# Antibody edits against an Adineta kinesin light chain

The target is kinesin light chain from Adineta: MGDYSRALSSYEQALHIQQASLPSNHPDVASSYNNIGSVYRNMGDYSRALSSHEQALHIQQASLPSNHPDVASSYNNIGNVYSDMGDYPNACLFYECALEIGQQVLPSTHSHLQLYKRKVEETQTYYHYTWFS

The starting antibody Fv, with each chain numbered sequentially: VH: DVQLQESGPSLVKPSQTLSLTCSVTGDSISSGIWSWIRKFPGNRLEYMGFVANEGISGYNPSLKSRISITRDTSKNQYYLDLNSVTTEDTATYYCANDSLAYWGQGTLVTVSA VL: DIVLTQSPATLSVTPGNSVSLSCRASQSIQQHLHWYQQKSHESPRLLIKYASRLISGIPSRFSGSGSGTDFTLSINSVETEDFGMYFCQQSNQPPVTFGGGTKLEIK

Backbone model:
Amino acid sequence: MGDYSRALSSYEQALHIQQASLPSNHPDVASSYNNIGSVYRNMGDYSRALSSHEQALHIQQASLPSNHPDVASSYNNIGNVYSDMGDYPNACLFYECALEIGQQVLPSTHSHLQLYKRKVEETQTYYHYTWFS
Amino acid sequence: DVQLQESGPSLVKPSQTLSLTCSVTGDSISSGIWSWIRKFPGNRLEYMGFVANEGISGYNPSLKSRISITRDTSKNQYYLDLNSVTTEDTATYYCANDSLAYWGQGTLVTVSA
Amino acid sequence: DIVLTQSPATLSVTPGNSVSLSCRASQSIQQHLHWYQQKSHESPRLLIKYASRLISGIPSRFSGSGSGTDFTLSINSVETEDFGMYFCQQSNQPPVTFGGGTKLEIK
């Protein structure tokens, strides 16, 4: 718990410095938002986690091709937050976004492509288990 | 390439059990979710249910007293059993994968005296 | 169960013209709406997933829009191979449900 506070403080300080000196669509700004989002996710603050990762994705969509691996990574991050929330329809949507990019640009044996495939399958399984509640 | 194919009788008498087989090639049914859907005369589609990992099944509530979906992973097949059929169960029956992106060709089953 | 209402039931069009098909959900399904085409004697073919994401291999004259309760499938410059049935399907909550379909036919 204390390590999350320190990590968050460091990433927010880096973001503040970057916003003072870099264009708003700079890749380092997107990277900082993804780091901040991951810390919020680990703290269980899913609202702030989603907001941070969505901001990173927005920046990347303004500056990168739609099939860029970093865009897939941001989709996967958003999927992870929704999965932690138990929102399996939305988790599946975002993991499928990541998988679609990975299938276009990554070799079939790439660890990220295999991760995205596994995430889609796992999420669909959890969603179907809700049929029994 | 995943392919699904339905097989079974095309004619079933009222009150009997409708039994169909889906044969899957190009993927293993030991993982994932495998579905049955039917299309009635008049083009109405109904999702019937699924079988998933470890043989766990889930069914549309409209059918749950009459339906059973099971699998045999050694044959890479899964099955539909619909009990106590009536003429209202006349439909084209499809098997499909979990995303409903891959469908079998469909088999028309007529329930008639 | 979530009810999907498709309109119109039948749509007559001359090839080369554009059309829009409607699907309305009885409650919000966000973007968890998918579109299928089914021609005579064929199984359903997935065209669009998650309201607007075109499936690989589907012609770009097909597009989808909407979120929440109101969704549209658009076909720009209809071709003769496009005639047939069109269904929407939701995956927002179980059970999976389908719309009643729109028949696209030659005028």

All structures and binding effects here come from computation, and none has been measured.

## Around target His128, Glu96 and Tyr127

Problem: If heavy-chain p.Ile33Thr goes into the binder, is the complex more or less stable?

Solution: About equally stable, by prediction, so the starting design remains the incumbent. In CDR-H1, Ile33 rests against target Gln124 and His128. The smaller, more polar threonine keeps only His128, and light-chain Arg53 loses touch with target Cys97. Neither contact seems essential.

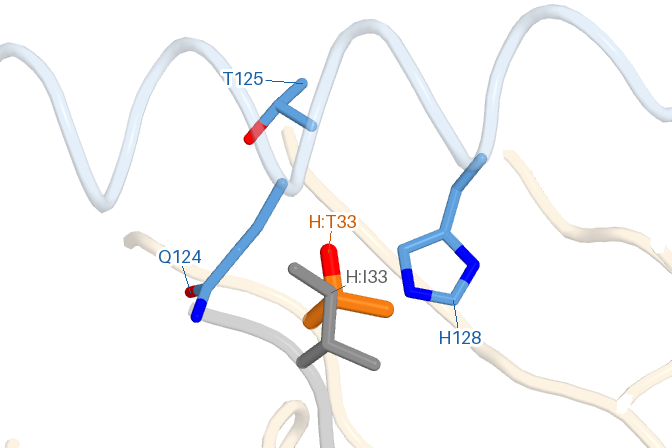
Heavy-chain p.Ile33Thr beside target Gln124, Thr125 and His128, with the old side chain gray, the new one orange and target residues blue. Each close-up shows one of several predicted models, with close polar atoms joined by dashes; only those that persist from model to model count as bonds in the text.

Problem: What would you expect light-chain p.Tyr50Leu to do to binding strength, if anything?

Solution: It is predicted to weaken binding greatly and is dropped. Tyr50, in CDR-L2, lies against target Leu93 and Glu96 and hydrogen bonds to Glu96. Leucine has neither the flat ring nor the hydroxyl, which may explain the loss, but the mutant cannot be placed reliably on the target, so its contacts are unknown.

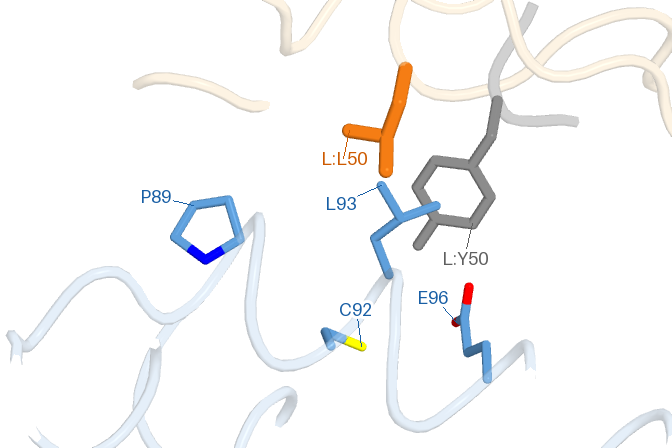
Light-chain p.Tyr50Leu with target Pro89, Cys92, Leu93 and Glu96.

Problem: Heavy-chain p.Phe50Trp: keep or toss?

Solution: Either would do, as predicted binding hardly changes, and the incumbent stays. Both rings at this CDR-H2 position pack against target His128 and Trp131. There appears to be room for the larger indole, but it finds no new partner.

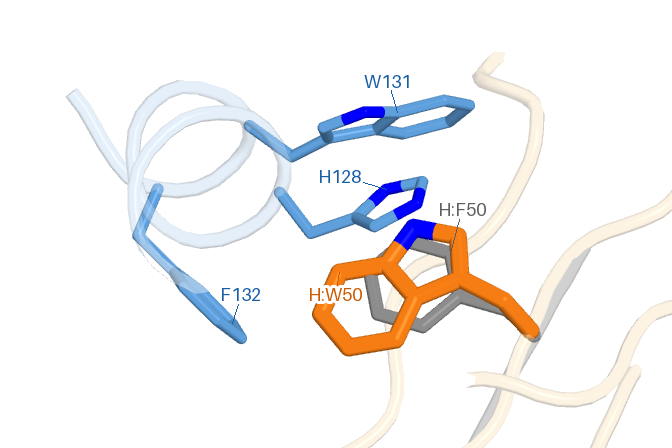
Heavy-chain p.Phe50Trp with target His128, Trp131 and Phe132.

Problem: Were the binder to carry light-chain p.Gln93Glu, how would it fare relative to the incumbent?

Solution: It is predicted to be on par and is not adopted. The backbone of Gln93, in CDR-L3, hydrogen bonds to target Tyr127, whereas the glutamate only grazes that residue. This suggests that the bond contributes little and that a negative charge is tolerated here.

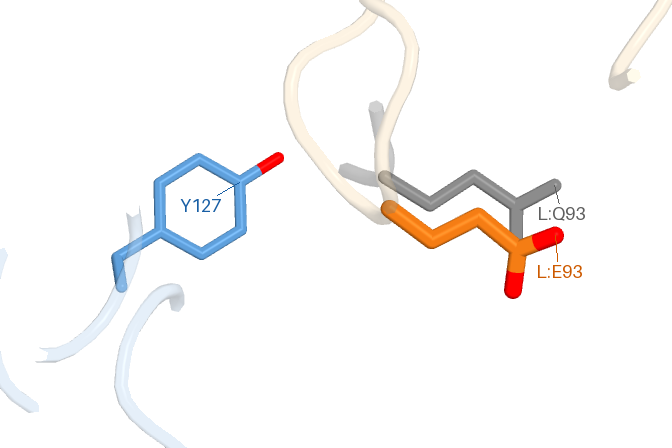
Light-chain p.Gln93Glu with target Tyr127.

Problem: Is the heavy-chain p.Ile33Met mutant worse at binding than the incumbent?

Solution: No, it is computed to be equivalent, and Ile33 stays. Like threonine, the long, flexible methionine holds on to target His128 and lets go of Gln124. Heavy-chain Ile56 also parts from target Phe132. Extra reach seems to offer nothing here.

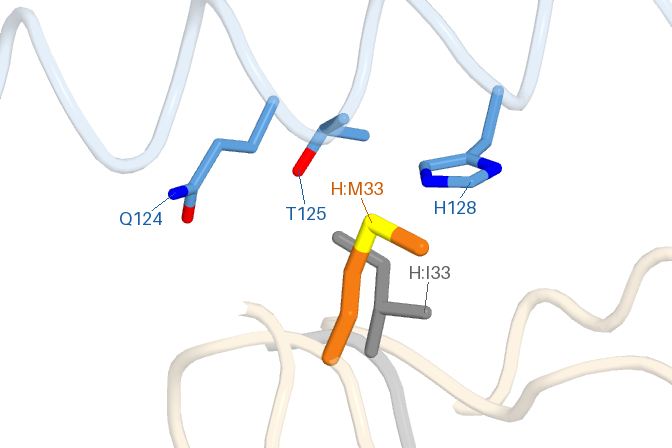
Heavy-chain p.Ile33Met with target Gln124, Thr125 and His128.

Problem: Does heavy-chain p.Ile33Val make the complex more or less stable?

Solution: More stable in the prediction, and this mutant becomes the incumbent. Valine, one carbon shorter than isoleucine, keeps target His128 and trades Gln124 for Thr125. Similarly shaped but polar threonine brings no gain, nor does longer methionine, so the site probably suits a side chain that is both compact and nonpolar.

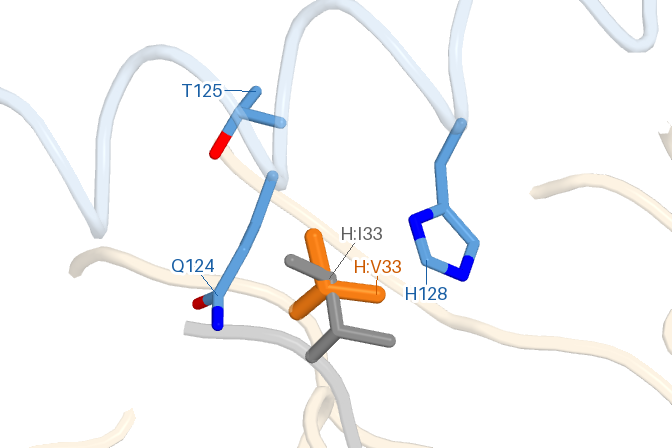
Heavy-chain p.Ile33Val with target Gln124, Thr125 and His128.

## Contacts with target Leu93, Glu121, Tyr129 and Tyr127

Problem: What effect on binding, if any, do you expect from light-chain p.Gln31Asp?

Solution: The prediction is much weaker binding, so Gln31 is retained. This CDR-L1 glutamine leans on target Leu93. Aspartate is shorter and charged, plausibly a poor neighbour for a leucine on a helix that also carries acidic Glu96 and Glu100. That explanation is tentative, because the mutant yields no dependable bound arrangement.

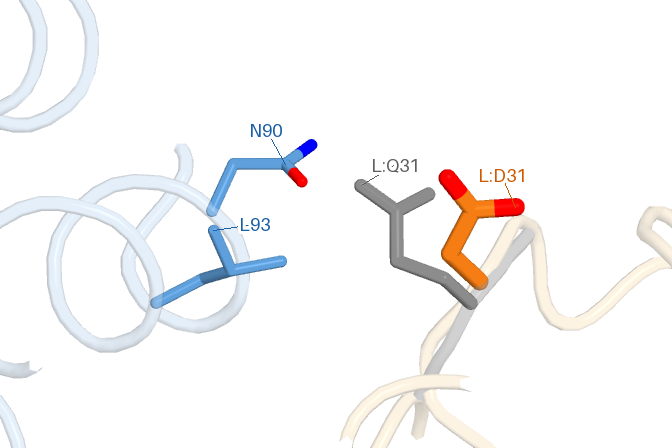
Light-chain p.Gln31Asp with target Asn90 and Leu93.

Problem: Keep or toss heavy-chain p.Ser31Asn?

Solution: It makes little difference to predicted binding, and the incumbent stands. Ser31, in CDR-H1, hydrogen bonds to target Glu121, while asparagine simply packs against it. Either the packing makes up for the bond, or the bond is worth little, as is common where water competes for polar groups.

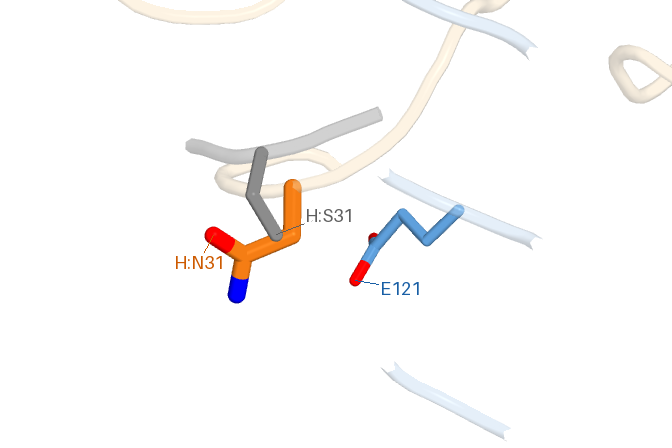
Heavy-chain p.Ser31Asn with target Glu121.

Problem: How would a binder carrying heavy-chain p.Asn53Ala compare with the incumbent?

Solution: It is expected to bind about as well and is not carried forward. In the incumbent, this CDR-H2 residue makes a backbone hydrogen bond to target Tyr129. Alanine has only marginal contact there, so both the bond and the amide side chain look dispensable.

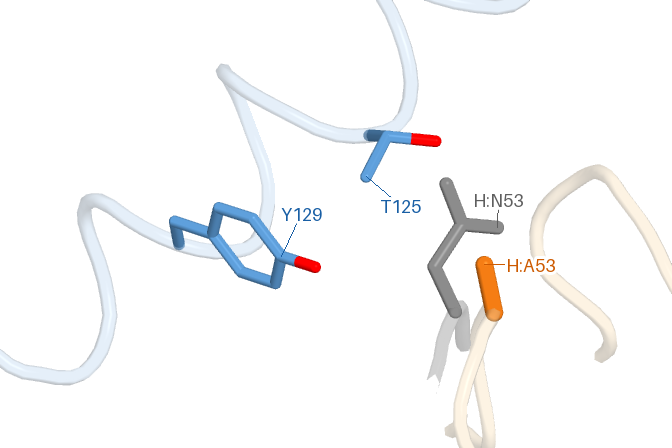
Heavy-chain p.Asn53Ala with target Thr125 and Tyr129.

Problem: Does the light-chain p.Ser91Thr mutant bind worse than the incumbent?

Solution: No, the two are modelled as equivalent, and Ser91 stays. The CDR-L3 backbone hydrogen bond to target Tyr127 survives the added methyl group. Elsewhere on the light chain, Arg53 gains packing against target Glu96 and a hydrogen bond to its backbone, while Lys49 loses a salt bridge to target Glu100. These shifts may offset each other.

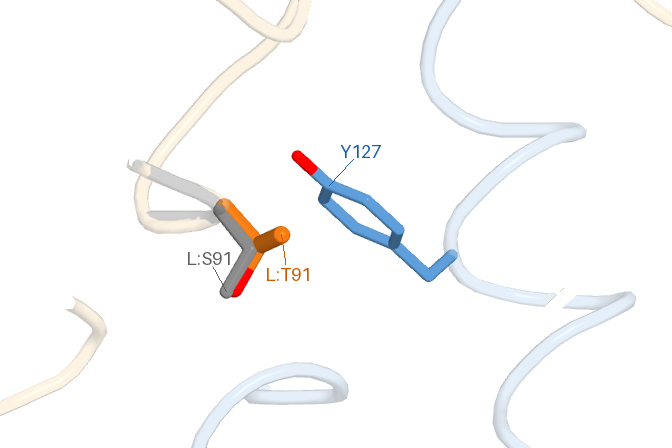
Light-chain p.Ser91Thr with target Tyr127.

## CDR-L2 and CDR-H3

Problem: With light-chain p.Tyr50Phe in the binder, is the complex more or less stable?

Solution: Less stable, by prediction, so the edit is rejected. Phenylalanine preserves the ring's packing on target Leu93 and Glu96 but cannot hydrogen bond to Glu96. Since only the hydroxyl is removed, that bond very likely matters. The setback is milder than with leucine, suggesting that the ring has value of its own.

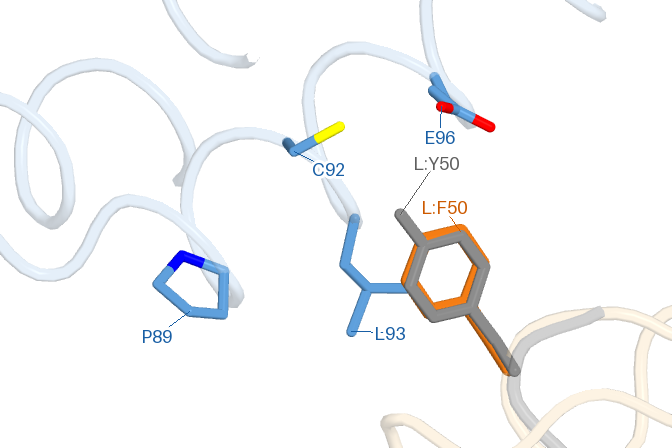
Light-chain p.Tyr50Phe with target Pro89, Cys92, Leu93 and Glu96.

Problem: What should light-chain p.Tyr50Asn do to the strength of binding?

Solution: It is predicted to weaken binding sharply, and Tyr50 stays. Asparagine still meets target Leu93 but loses both the packing and the hydrogen bond with Glu96. Light-chain His32 also leaves target Leu93, light-chain Lys49 loses its salt bridge to target Glu100, and the heavy-chain Gly32 backbone no longer bonds to target Glu121. Polarity alone is apparently insufficient: tyrosine's ring probably both covers the helix and holds the hydroxyl within reach of Glu96.

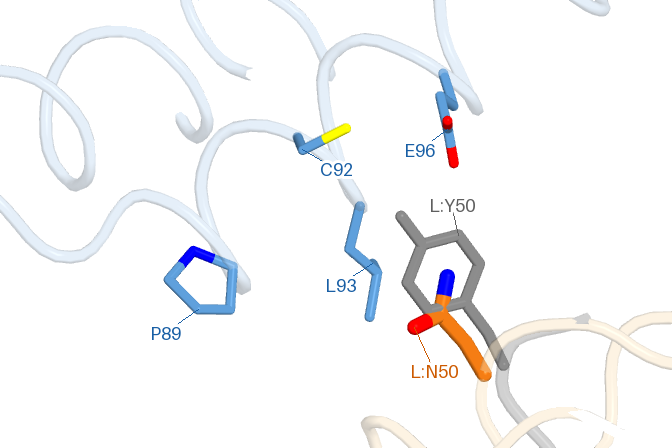
Light-chain p.Tyr50Asn with target Pro89, Cys92, Leu93 and Glu96.

Problem: Heavy-chain p.Asp98Gly: keep or toss?

Solution: Keep; predicted binding improves greatly, and this mutant is the new incumbent. Asp98, in CDR-H3, packs against target Gln124 and hydrogen bonds to Gln124 and His128, whereas glycine scarcely reaches either. The heavy-chain Gly32 backbone bond to target Glu121 goes too. In exchange, heavy-chain Phe50 and Ala52 come to rest on target Tyr129, and heavy-chain Asn60 on target Trp131.

The aspartate may cost more to bury than its hydrogen bonds repay, or removing it may let the heavy chain settle closer to the target's aromatic residues. This mutant cannot separate the effects of charge, size and loop flexibility.

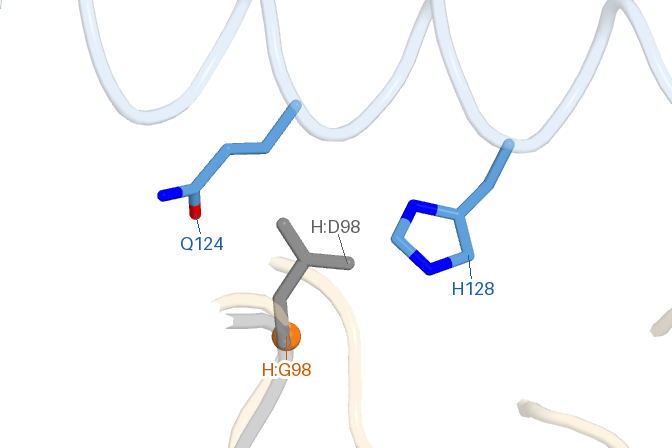
Heavy-chain p.Asp98Gly with target Gln124 and His128.

## Around target Trp131 and Tyr129

Problem: Were the binder to carry light-chain p.Pro95Trp, how would it fare against the incumbent?

Solution: Worse, according to the prediction, so Pro95 remains. Both proline and tryptophan at this CDR-L3 position contact target Trp131. With tryptophan, however, heavy-chain framework residues Asn60 and Pro61 lose Trp131, and heavy-chain Tyr47 loses its hydrogen bond to target His128. The bulky ring probably crowds a site that the two antibody chains form together, and the loop may also miss proline's rigidity.

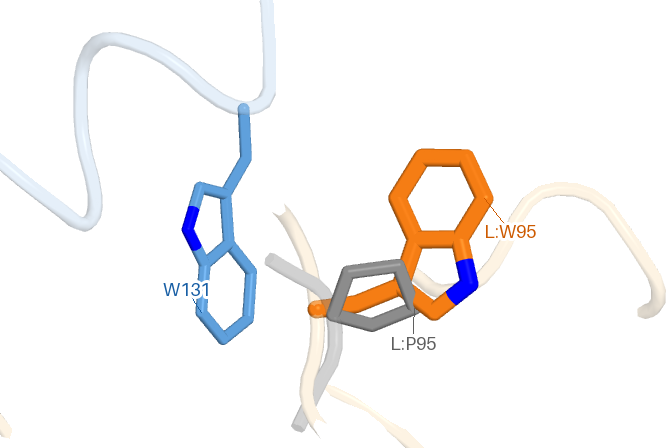
Light-chain p.Pro95Trp with target Trp131.

Problem: Is the light-chain p.Pro94Met mutant a worse binder than the incumbent?

Solution: No, it is predicted to be better, and it takes over as the incumbent. Pro94, also in CDR-L3, packs against target Tyr127 and Trp131. Methionine keeps both and adds His128. Its flexible, nonpolar side chain is well suited to following the faces of aromatic rings, which may account for the gain.

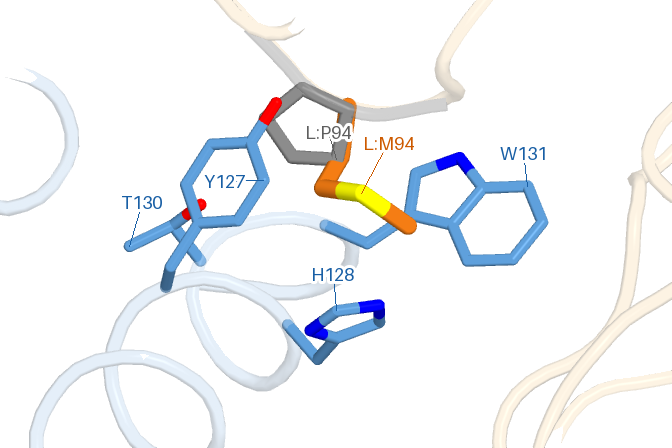
Light-chain p.Pro94Met with target Tyr127, His128, Thr130 and Trp131.

Problem: If heavy-chain p.Ile56Val goes in, is the complex more or less stable?

Solution: Its computed stability is about the same, and the incumbent is unchanged. Isoleucine and valine both sit against target Tyr129 from CDR-H2, so isoleucine's extra carbon seems to contribute little.

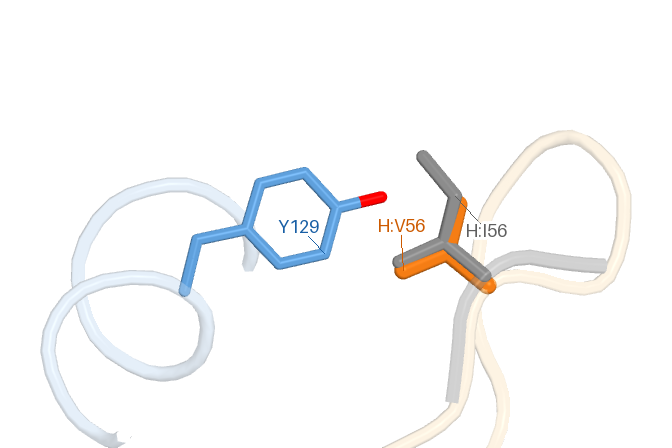
Heavy-chain p.Ile56Val with target Tyr129.

## What this target wants from a binder

The best design carries heavy-chain p.Ile33Val and p.Asp98Gly with light-chain p.Pro94Met. It is predicted to bind far better than the starting design, and its interface is modelled with confidence.

Its sequence is: VH: DVQLQESGPSLVKPSQTLSLTCSVTGDSISSGVWSWIRKFPGNRLEYMGFVANEGISGYNPSLKSRISITRDTSKNQYYLDLNSVTTEDTATYYCANGSLAYWGQGTLVTVSA VL: DIVLTQSPATLSVTPGNSVSLSCRASQSIQQHLHWYQQKSHESPRLLIKYASRLISGIPSRFSGSGSGTDFTLSINSVETEDFGMYFCQQSNQMPVTFGGGTKLEIK

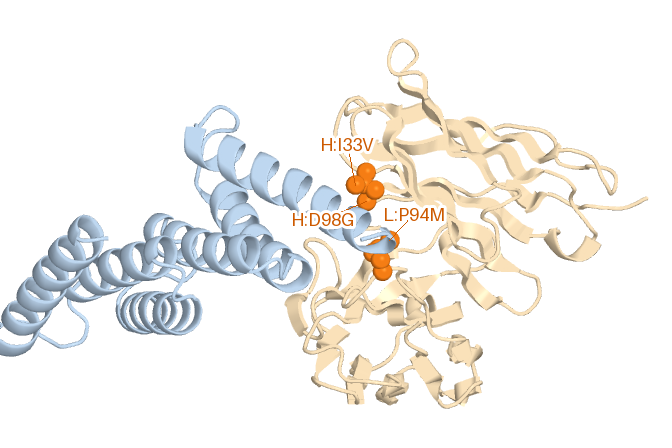
The whole final complex, with the target pale blue, the binder pale orange and side chains that differ from the start shown as orange spheres.

On the target's helical surface from Pro89 to Glu100, the predictions favor light-chain Tyr50, with both its ring and its hydroxyl, and neutral light-chain Gln31 against Leu93. Around these, light-chain Gln30 and His32 hydrogen bond to target Asn90, and light-chain Lys49 and Arg53 supply positive charge for target Glu96 and Glu100, although these four positions are untested.

Around target Tyr127, His128, Tyr129 and Trp131, the predictions favor close, largely nonpolar packing: compact valine at heavy-chain 33, an aromatic ring at heavy-chain 50, flexible methionine at light-chain 94 and proline at light-chain 95. At heavy-chain 98 they strongly prefer glycine to aspartate, despite the hydrogen bonds given up. Heavy-chain 31, 53 and 56 and light-chain 91 and 93 each tolerate the one alternative tried, without predicted benefit.

The changes to avoid, on these predictions, are replacing light-chain Tyr50 with leucine, asparagine or even phenylalanine, placing aspartate at light-chain 31 beside target Leu93, and adding tryptophan's bulk at light-chain 95 beside target Trp131.